The starting design is a minibinder of 87 residues, directed at an Activator of Hsp90 ATPase homologue 1/2-like C-terminal domain-containing protein from the Bacteroidota/Chlorobiota group.

Target sequence: MIQVIFYKPIDKTMQTVTHTLHVKASSATVFTKFVNELNEWWPKAYTWSQDTLAEIRIDAQKDGLCTEIGPYGFRCDWGRVTEITPYESLGLKWQISPKREPIPDPTKASDIRMSFEQEGEVTKISLEHYNFELHGEEGDNYCQMMASEYGWPYIFNCFKTYCES

Starting design: MSLKEEVIEALKELFKENPSIDEEARKQLLEKAEKDDEPFELDPDASDEEIYEAAKRLVENFQGGTNEQILTVKVMNKMRKVLRKRR

The two are predicted to dock like this:
């Protein structure tokens, strides 16, 4: 019995997702499109409402809610702004559980930190997603899933395409 | 195949696509779909609102860990795809 339960991935150092990308636009443009135009670039398959999504948004101020609006009064908050410095940085609570359910208490959710650094005609975007242990025993797997080609790398490729289209 | 049968198959597909939907939610949803004919009395031209109300009826009084509102929207989307194919 116990011998059938083998080895979760033993790499416990996988507690932070990091991702970097370069977008051919100014930091003002990139930041504005990221924060204010979420509806235009966020992949609909990565929402609760999917084909019936009405709106997905970030209220771009400290303590502002990150919200999905769907059909017939459906509303779920998926995050909260913890820090924002226009064109330079954005901090969020990531209030989506490993089971893809909303987390009402932001103190029980993971954290995202983003920076936007203009390097000439290109902006370097850096993402850190951390504190996955706050999601409970599935936190490590969740972190690995968000780091995978189907997680943040995919989402940010959608964003890069949007910015450079 | 009847609308009920098509929707039940679509719900099973939903469960495969969403492994996090707990077993109690799956059981209750399938049992409700088998017992109740009213949610499947939909015209192929049914409005999104009519489809939503049918999904809500299938999910209502749900007892489990899965968020009821989220489950309702997911069920609505599956039923909508089934009905729009039949137009």
């Amino acid at each position: 019995m116990i011998q059938v339960i083998f080895y979760k991935p033993i790499d416990k150092t996988m507690q932070t997702v990091t991702h970097t990308l370069h977008v051919k636009a100014s930091s003002a443009t990139v930041f504005t499109k990221f924060v204010n135009e979420l509806n235009e670039w966020w992949p609909k398959a990565y929402t609760w409402s999917q084909d019936t999504l009405a709106e997905i948004r970030i209220d771009a101020q400290k303590d502002g809610l990150c919200t999905e609006i769907g059909p017939y009064g459906f509303r779920c908050d998926w995050g909260r702004v913890t820090e924002i410095t226009p064109y330079e940085s954005l901090g969020l609570k990531w209030q989506i559980s490993p089971k893809r359910e909303p987390i009402p208490d932001p103190t029980k959710a993971s954290d995202i930190r983003m920076s936007f650094e203009q390097e000439g005609e290109v902006t370097k975007i850096s993402l850190e997603h951390y504190n996955f242990e706050l999601h409970g025993e599935e936190g490590d797997n969740y972190c690995q899933m968000m780091a995978s080609e189907y997680g943040w790398p995919y989402i940010f490729n959608c964003f890069k395409t949007y910015c450079e289209s | 195949m009847s609308l009920k049968e098509e929707v039940i198959e679509a719900l099973k597909e939903l469960f495969k696509e969403n492994p996090s939907i707990d077993e109690e939610a799956r059981k209750q949803l399938l049992e409700k779909a088998e017992k109740d004919d009213e949610p499947f009395e939909l015209d192929p031209d049914a409005s999104d609102e009519e489809i939503y109300e049918a999904a809500k009826r299938l999910v209502e009084n749900f007892q489990g860990g899965t968020n009821e509102q989220i489950l309702t929207v997911k069920v609505m989307n599956k039923m909508r795809k089934v009905l729009r194919k039949r137009r």

The binder meets the target mainly through helix 4. Its Q69, I70, V73 and M76 lie against a largely nonpolar surface formed by target W48, S49, P71, Y72, F74, C76 and P102, while its N77 hydrogen bonds to target T52 and the S49 backbone. From helix 3, binder E49 and Y52 contact target Y72. In the binder's loops, S20 and N67 hydrogen bond to target K99 and E101, respectively.

All structures and binding outcomes here come from prediction, and none has been measured. Each mutant carries one substitution and is compared with the baseline, the best design up to that point.

## Mutant 1: position 69

With Q to F at position 69, predicted affinity decreases sharply. In helix 4 of the starting design, Q69 rests against target F74. An aromatic ring could in principle pair with that residue, but the mutant yields no reliable bound structure. The site may lack room for a rigid ring or prefer a polar side chain.

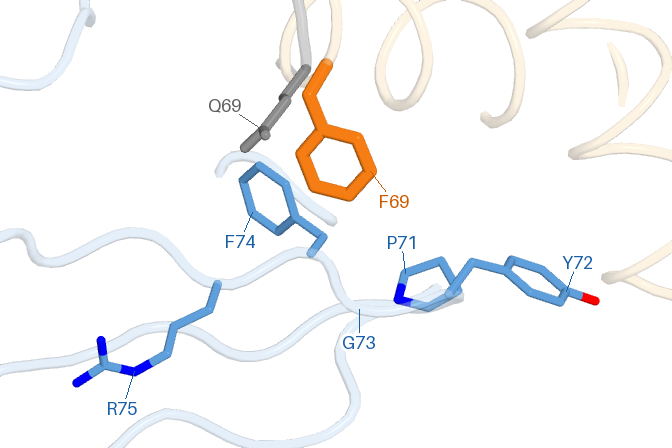
Q to F at binder position 69 near target Y72, F74 and R75, with the old side chain in gray, the new one in orange and target residues in blue. These views use one predicted model apiece and draw its polar contacts as dashes; the text follows the consensus of the predictions, so the two can differ.

## Mutant 2: position 41

E to D at position 41 is predicted to be harmless. Neither side chain makes lasting contact with the target from this binder loop, and the charge is conserved. The baseline keeps E41.

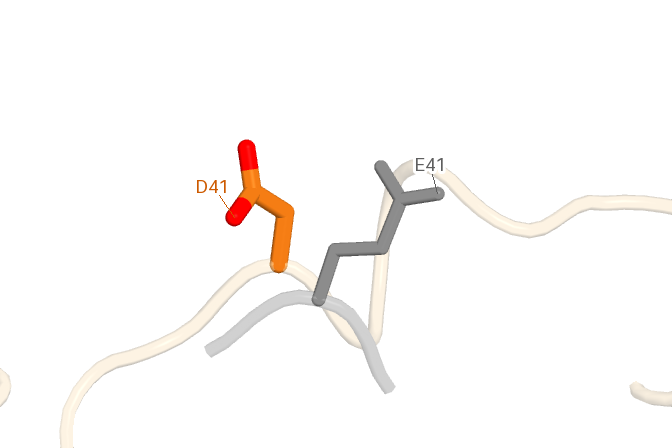
E to D at binder position 41, with no target residue near enough to be drawn.

## Mutant 3: position 76

M to F at position 76 is expected to enhance affinity. On helix 4, the methionine lies against target P71 and Y72, whereas the phenylalanine covers P71 and T52. Its flat ring probably suits the nonpolar face of the proline, and it has less flexibility to lose on binding. F76 enters the baseline.

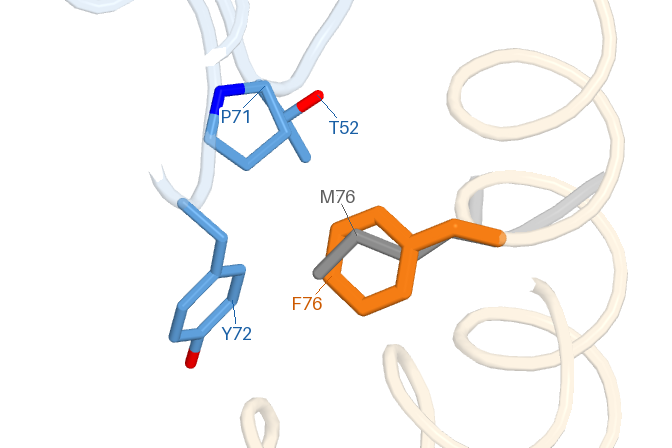
M to F at binder position 76, beside target T52, P71 and Y72.

## Mutant 4: position 52

The mutant with Y to G at position 52 scores far above the baseline. The helix 3 tyrosine sits against target Y72, which the glycine only grazes. The surrounding interface also shifts. Binder K56 now meets target Y72, binder N67 reaches target P102, and binder Q69 hydrogen bonds to the target R75 backbone. Binder E49 gives up its packing and hydrogen bond with Y72, and binder S20 loses its hydrogen bond to target K99.

Glycine usually carries a cost in a helix, so the likely benefit is space: removing the ring may let the binder settle more closely around Y72. G52 is carried forward alongside F76.

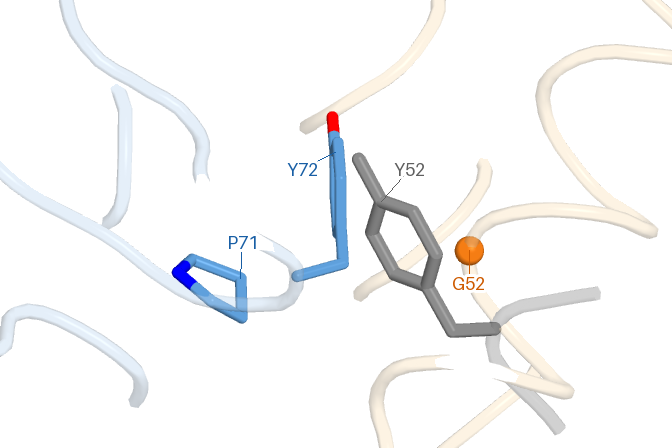
Y to G at binder position 52, beside target P71 and Y72.

## Mutant 5: position 20

Predicted affinity is essentially unchanged by S to K at position 20. Both residues touch target K99 from a binder loop, and the lysine adds a hydrogen bond to the target P98 backbone. An exposed bond of this kind may gain little over one made with water. S20 stays.

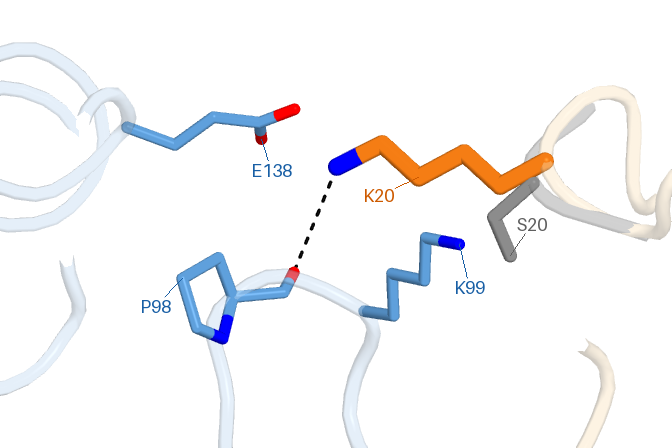
S to K at binder position 20, near target P98, K99 and E138.

## Mutant 6: position 77

N to K at position 77 is predicted to destabilize the complex. From helix 4, the asparagine hydrogen bonds to the target S49 backbone and to T52, against which it also packs. The lysine bonds instead to target Q50 and the W48 backbone, and binder V73 loses contact with W48. The short amide appears to fit this loop better than a long, charged chain, and it is retained.

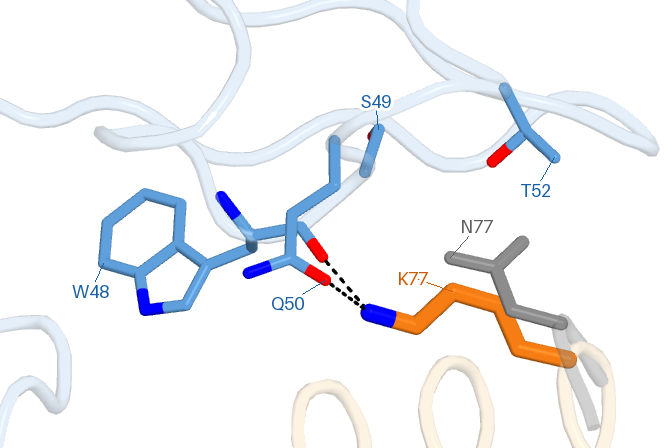
N to K at binder position 77, beside target W48, S49, Q50 and T52.

## Mutant 7: position 76

Substituting F to L at position 76 is expected to reduce affinity greatly. In the current baseline, F76 spans target T52, P71 and Y72, while leucine holds only P71. Binder E53 and V73 pick up target Y72 and S49, respectively, but binder N67 loses its packing on target E101 and P102, and binder Q69 its bond to target R75. Hydrophobicity alone seems insufficient here.

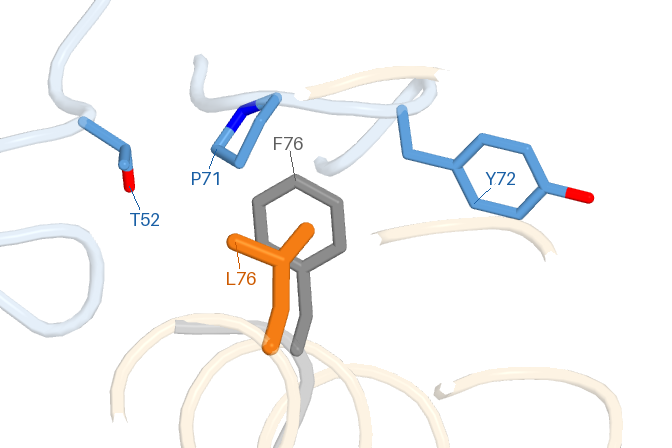
F to L at binder position 76, shown with target T52, P71 and Y72.

## Mutant 8: position 52

G to L at position 52 is predicted to be very harmful. Leucine restores packing on target Y72, binder D48 and E49 also settle against that ring, and binder S20 regains its bond to target K99. The contacts that arrived with glycine, from binder K56, N67 and Q69, disappear. This resembles the arrangement with tyrosine, suggesting that bulk here holds the binder in a less favorable position.

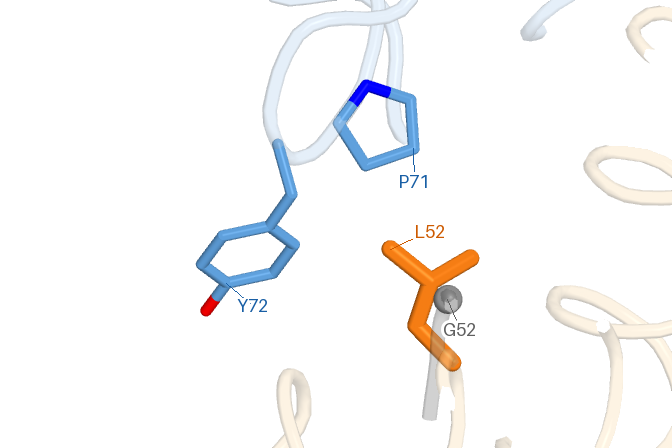
G to L at binder position 52, shown with target P71 and Y72.

## Mutant 9: position 76

After F to Q at position 76, predicted affinity decreases steeply. The phenylalanine covers target T52, P71 and Y72, but with glutamine the binder cannot be placed with confidence. A flexible, polar side chain is probably a poor substitute for a ring on this patch.

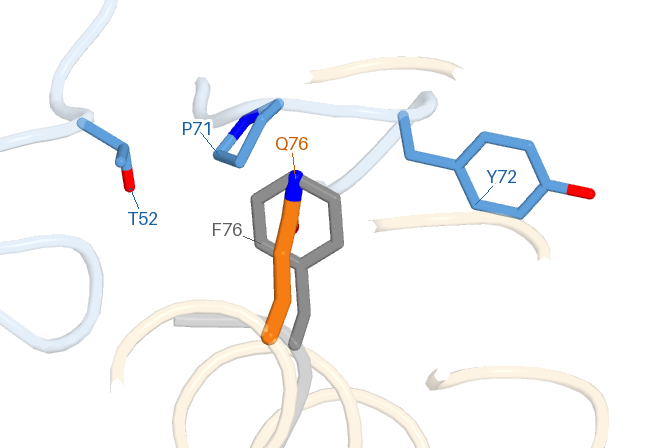
F to Q at binder position 76, near target T52, P71 and Y72.

## Mutant 10: position 49

The mutant with E to D at position 49 scores level with the baseline. With G52 in place, this helix 3 residue only brushes target Y72, and the shorter acid does the same. The substitution is not adopted.

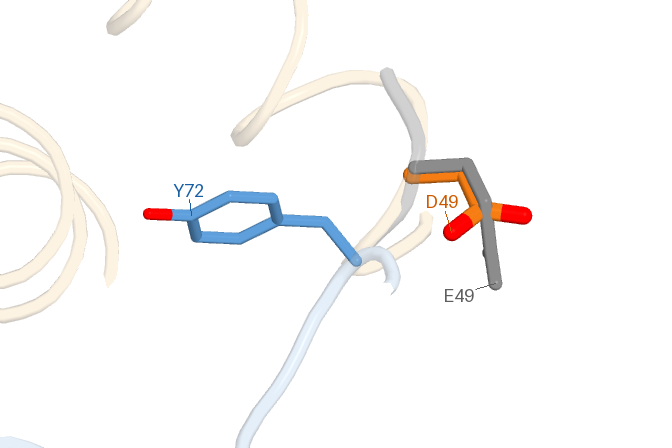
E to D at binder position 49, near target Y72.

## Mutant 11: position 48

D to N at position 48 has little effect on predicted affinity. The aspartate, in helix 3, has marginal contact with target P71 and Y72. The neutral asparagine sits more firmly against P71, but this brings no evident benefit, and D48 stays.

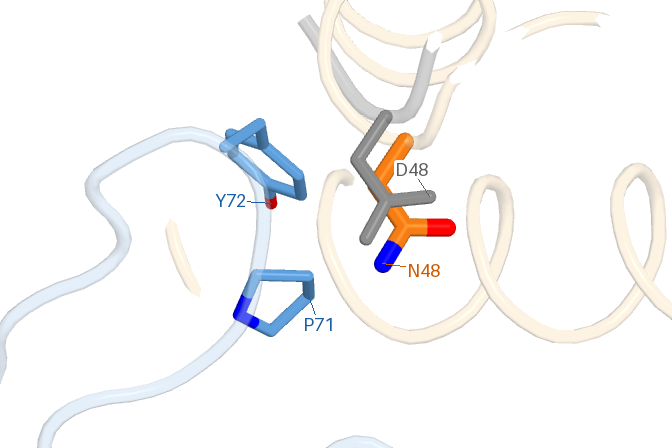
D to N at binder position 48, near target P71 and Y72.

## Mutant 12: position 70

I to Y at position 70 is predicted to destabilize the complex severely. The helix 4 isoleucine nestles among target W48, F74 and P102, and no dependable binding mode emerges with tyrosine. The larger ring and its hydroxyl plausibly cannot be accommodated in this hydrophobic hollow.

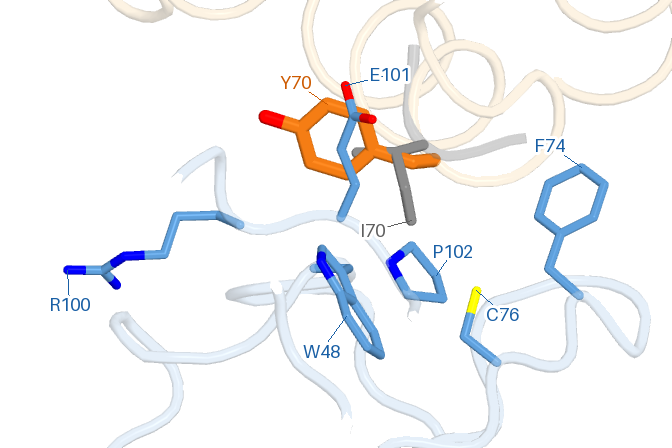
I to Y at binder position 70, among target W48, F74, C76 and the loop from R100 to P102.

## Mutant 13: position 76

With F to V at position 76, the design scores far below the baseline. Valine scarcely reaches target T52 and P71 and leaves Y72 altogether. Binder V73 gains target S49 but loses its packing and backbone hydrogen bond with Y72. The small, branched side chain appears too short to cover this surface, so F76 remains.

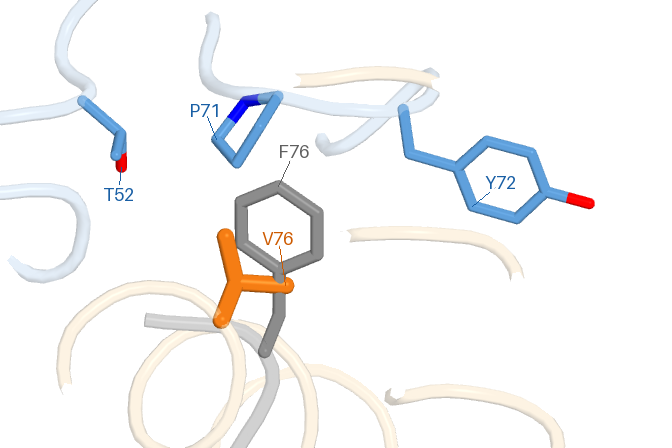
F to V at binder position 76, beside target T52, P71 and Y72.

## Mutant 14: position 49

E to K at position 49 is predicted to be neither helpful nor harmful. Like the glutamate, the lysine makes only glancing contact with target Y72. Tolerance of a charge reversal suggests that this position has no important electrostatic partner. E49 is kept.

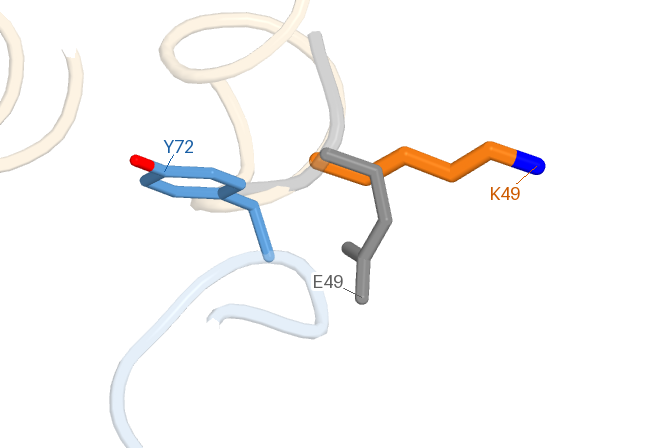
E to K at binder position 49, near target Y72.

## Mutant 15: position 69

Q to D at position 69 is expected to leave affinity about the same. The glutamine packs against target F74 and hydrogen bonds to the R75 backbone, whereas aspartate just skims target Y72 and F74. Those glutamine contacts therefore seem dispensable, and the earlier result with phenylalanine more likely reflects the added ring than their absence. The baseline keeps Q69.

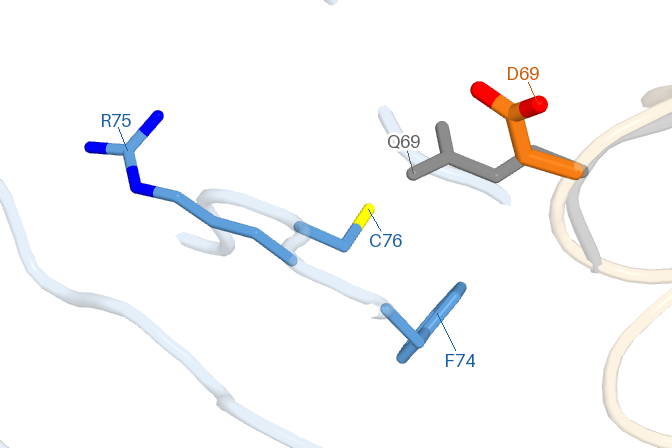
Q to D at binder position 69, beside target F74, R75 and C76.

## Mutant 16: position 73

Predicted affinity decreases markedly with V to A at position 73. The valine occupies the middle of the helix 4 binding face, touching target W48, P71, Y72 and F74, with a backbone hydrogen bond to Y72. The alanine mutant gives no trustworthy model of the complex. Removing the methyl branches probably leaves a gap at the center of the interface.

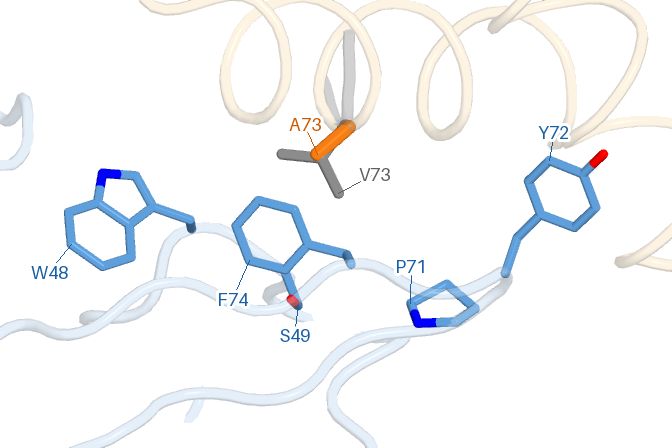
V to A at binder position 73, among target W48, S49, P71, Y72 and F74.

## Mutant 17: position 70

I to R at position 70 is expected to reduce affinity drastically. The isoleucine's packing against target W48, F74 and P102 gives way to an uncertain placement of the binder. Arginine would bring a long, charged chain into nonpolar surroundings. Together with the tyrosine result, this points to a need for a compact hydrophobic residue.

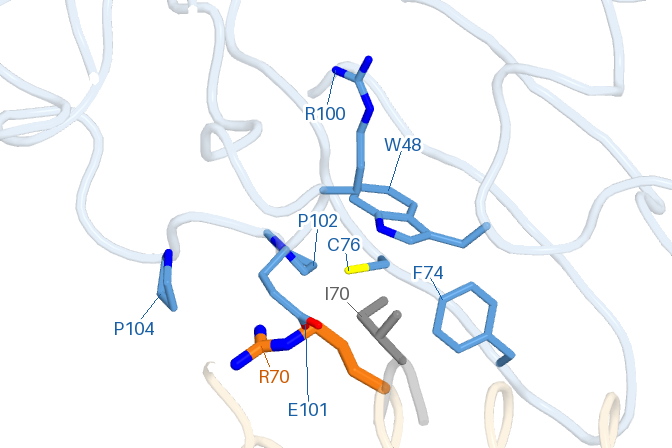
I to R at binder position 70, among target W48, F74, C76, R100, E101, P102 and P104.

## Mutant 18: position 48

D to S at position 48 is predicted to be harmless. The aspartate lightly touches target P71 and Y72, and serine retains only a faint contact with Y72. As with asparagine, removing the charge seems to matter little, and D48 is retained.

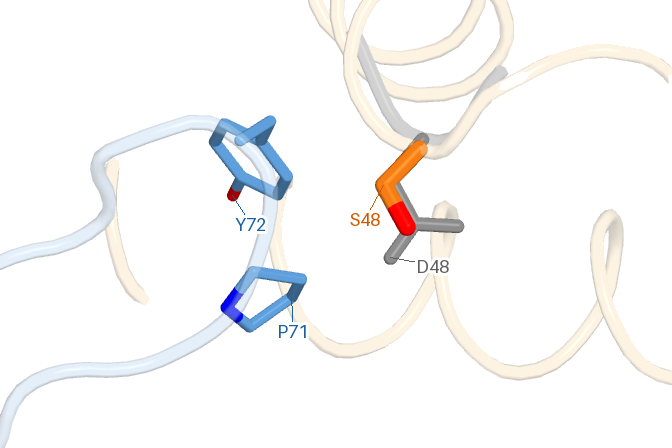
D to S at binder position 48, near target P71 and Y72.

## The final design

The best design is mutant 4, which combines M to F at position 76 with Y to G at position 52. It scores far above the starting design, and its interface is predicted with confidence.

Final design: MSLKEEVIEALKELFKENPSIDEEARKQLLEKAEKDDEPFELDPDASDEEIGEAAKRLVENFQGGTNEQILTVKVFNKMRKVLRKRR

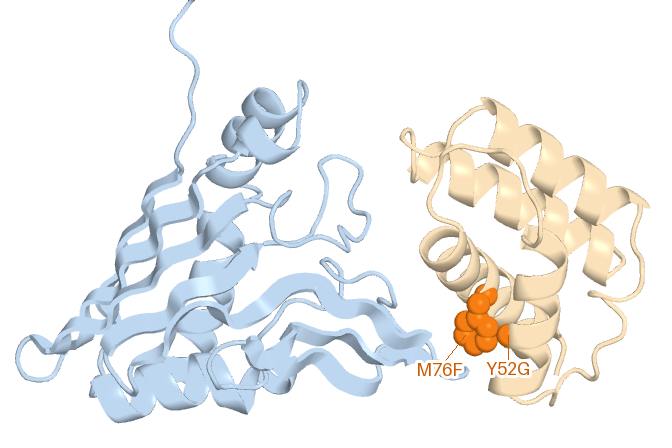
The final complex, with the target in pale blue, the binder in pale orange and the side chains that differ from the start as orange spheres.

The predictions favor a binder whose helix 4 fits closely against the target's aromatic and proline residues. Position 70 calls for a compact hydrophobic residue such as isoleucine against target W48, F74 and P102, and position 73 for the bulk of valine at the center. At position 76, phenylalanine is preferred across target T52, P71 and Y72. At position 77, asparagine suits the hydrogen bonding groups of target S49 and T52. Binder S20, K56, N67, T72 and R80 line the periphery.

The predictions also favor space at binder position 52, where glycine outperforms both tyrosine and leucine despite touching the target less. Position 69 accepts glutamine or aspartate, and the substitutions tried at positions 20, 41, 48 and 49 make little difference. The choices to avoid are bulk at 52, phenylalanine at 69, large aromatic or charged residues at 70, a smaller residue at 73, aliphatic or polar replacements for the ring at 76, and lysine at 77.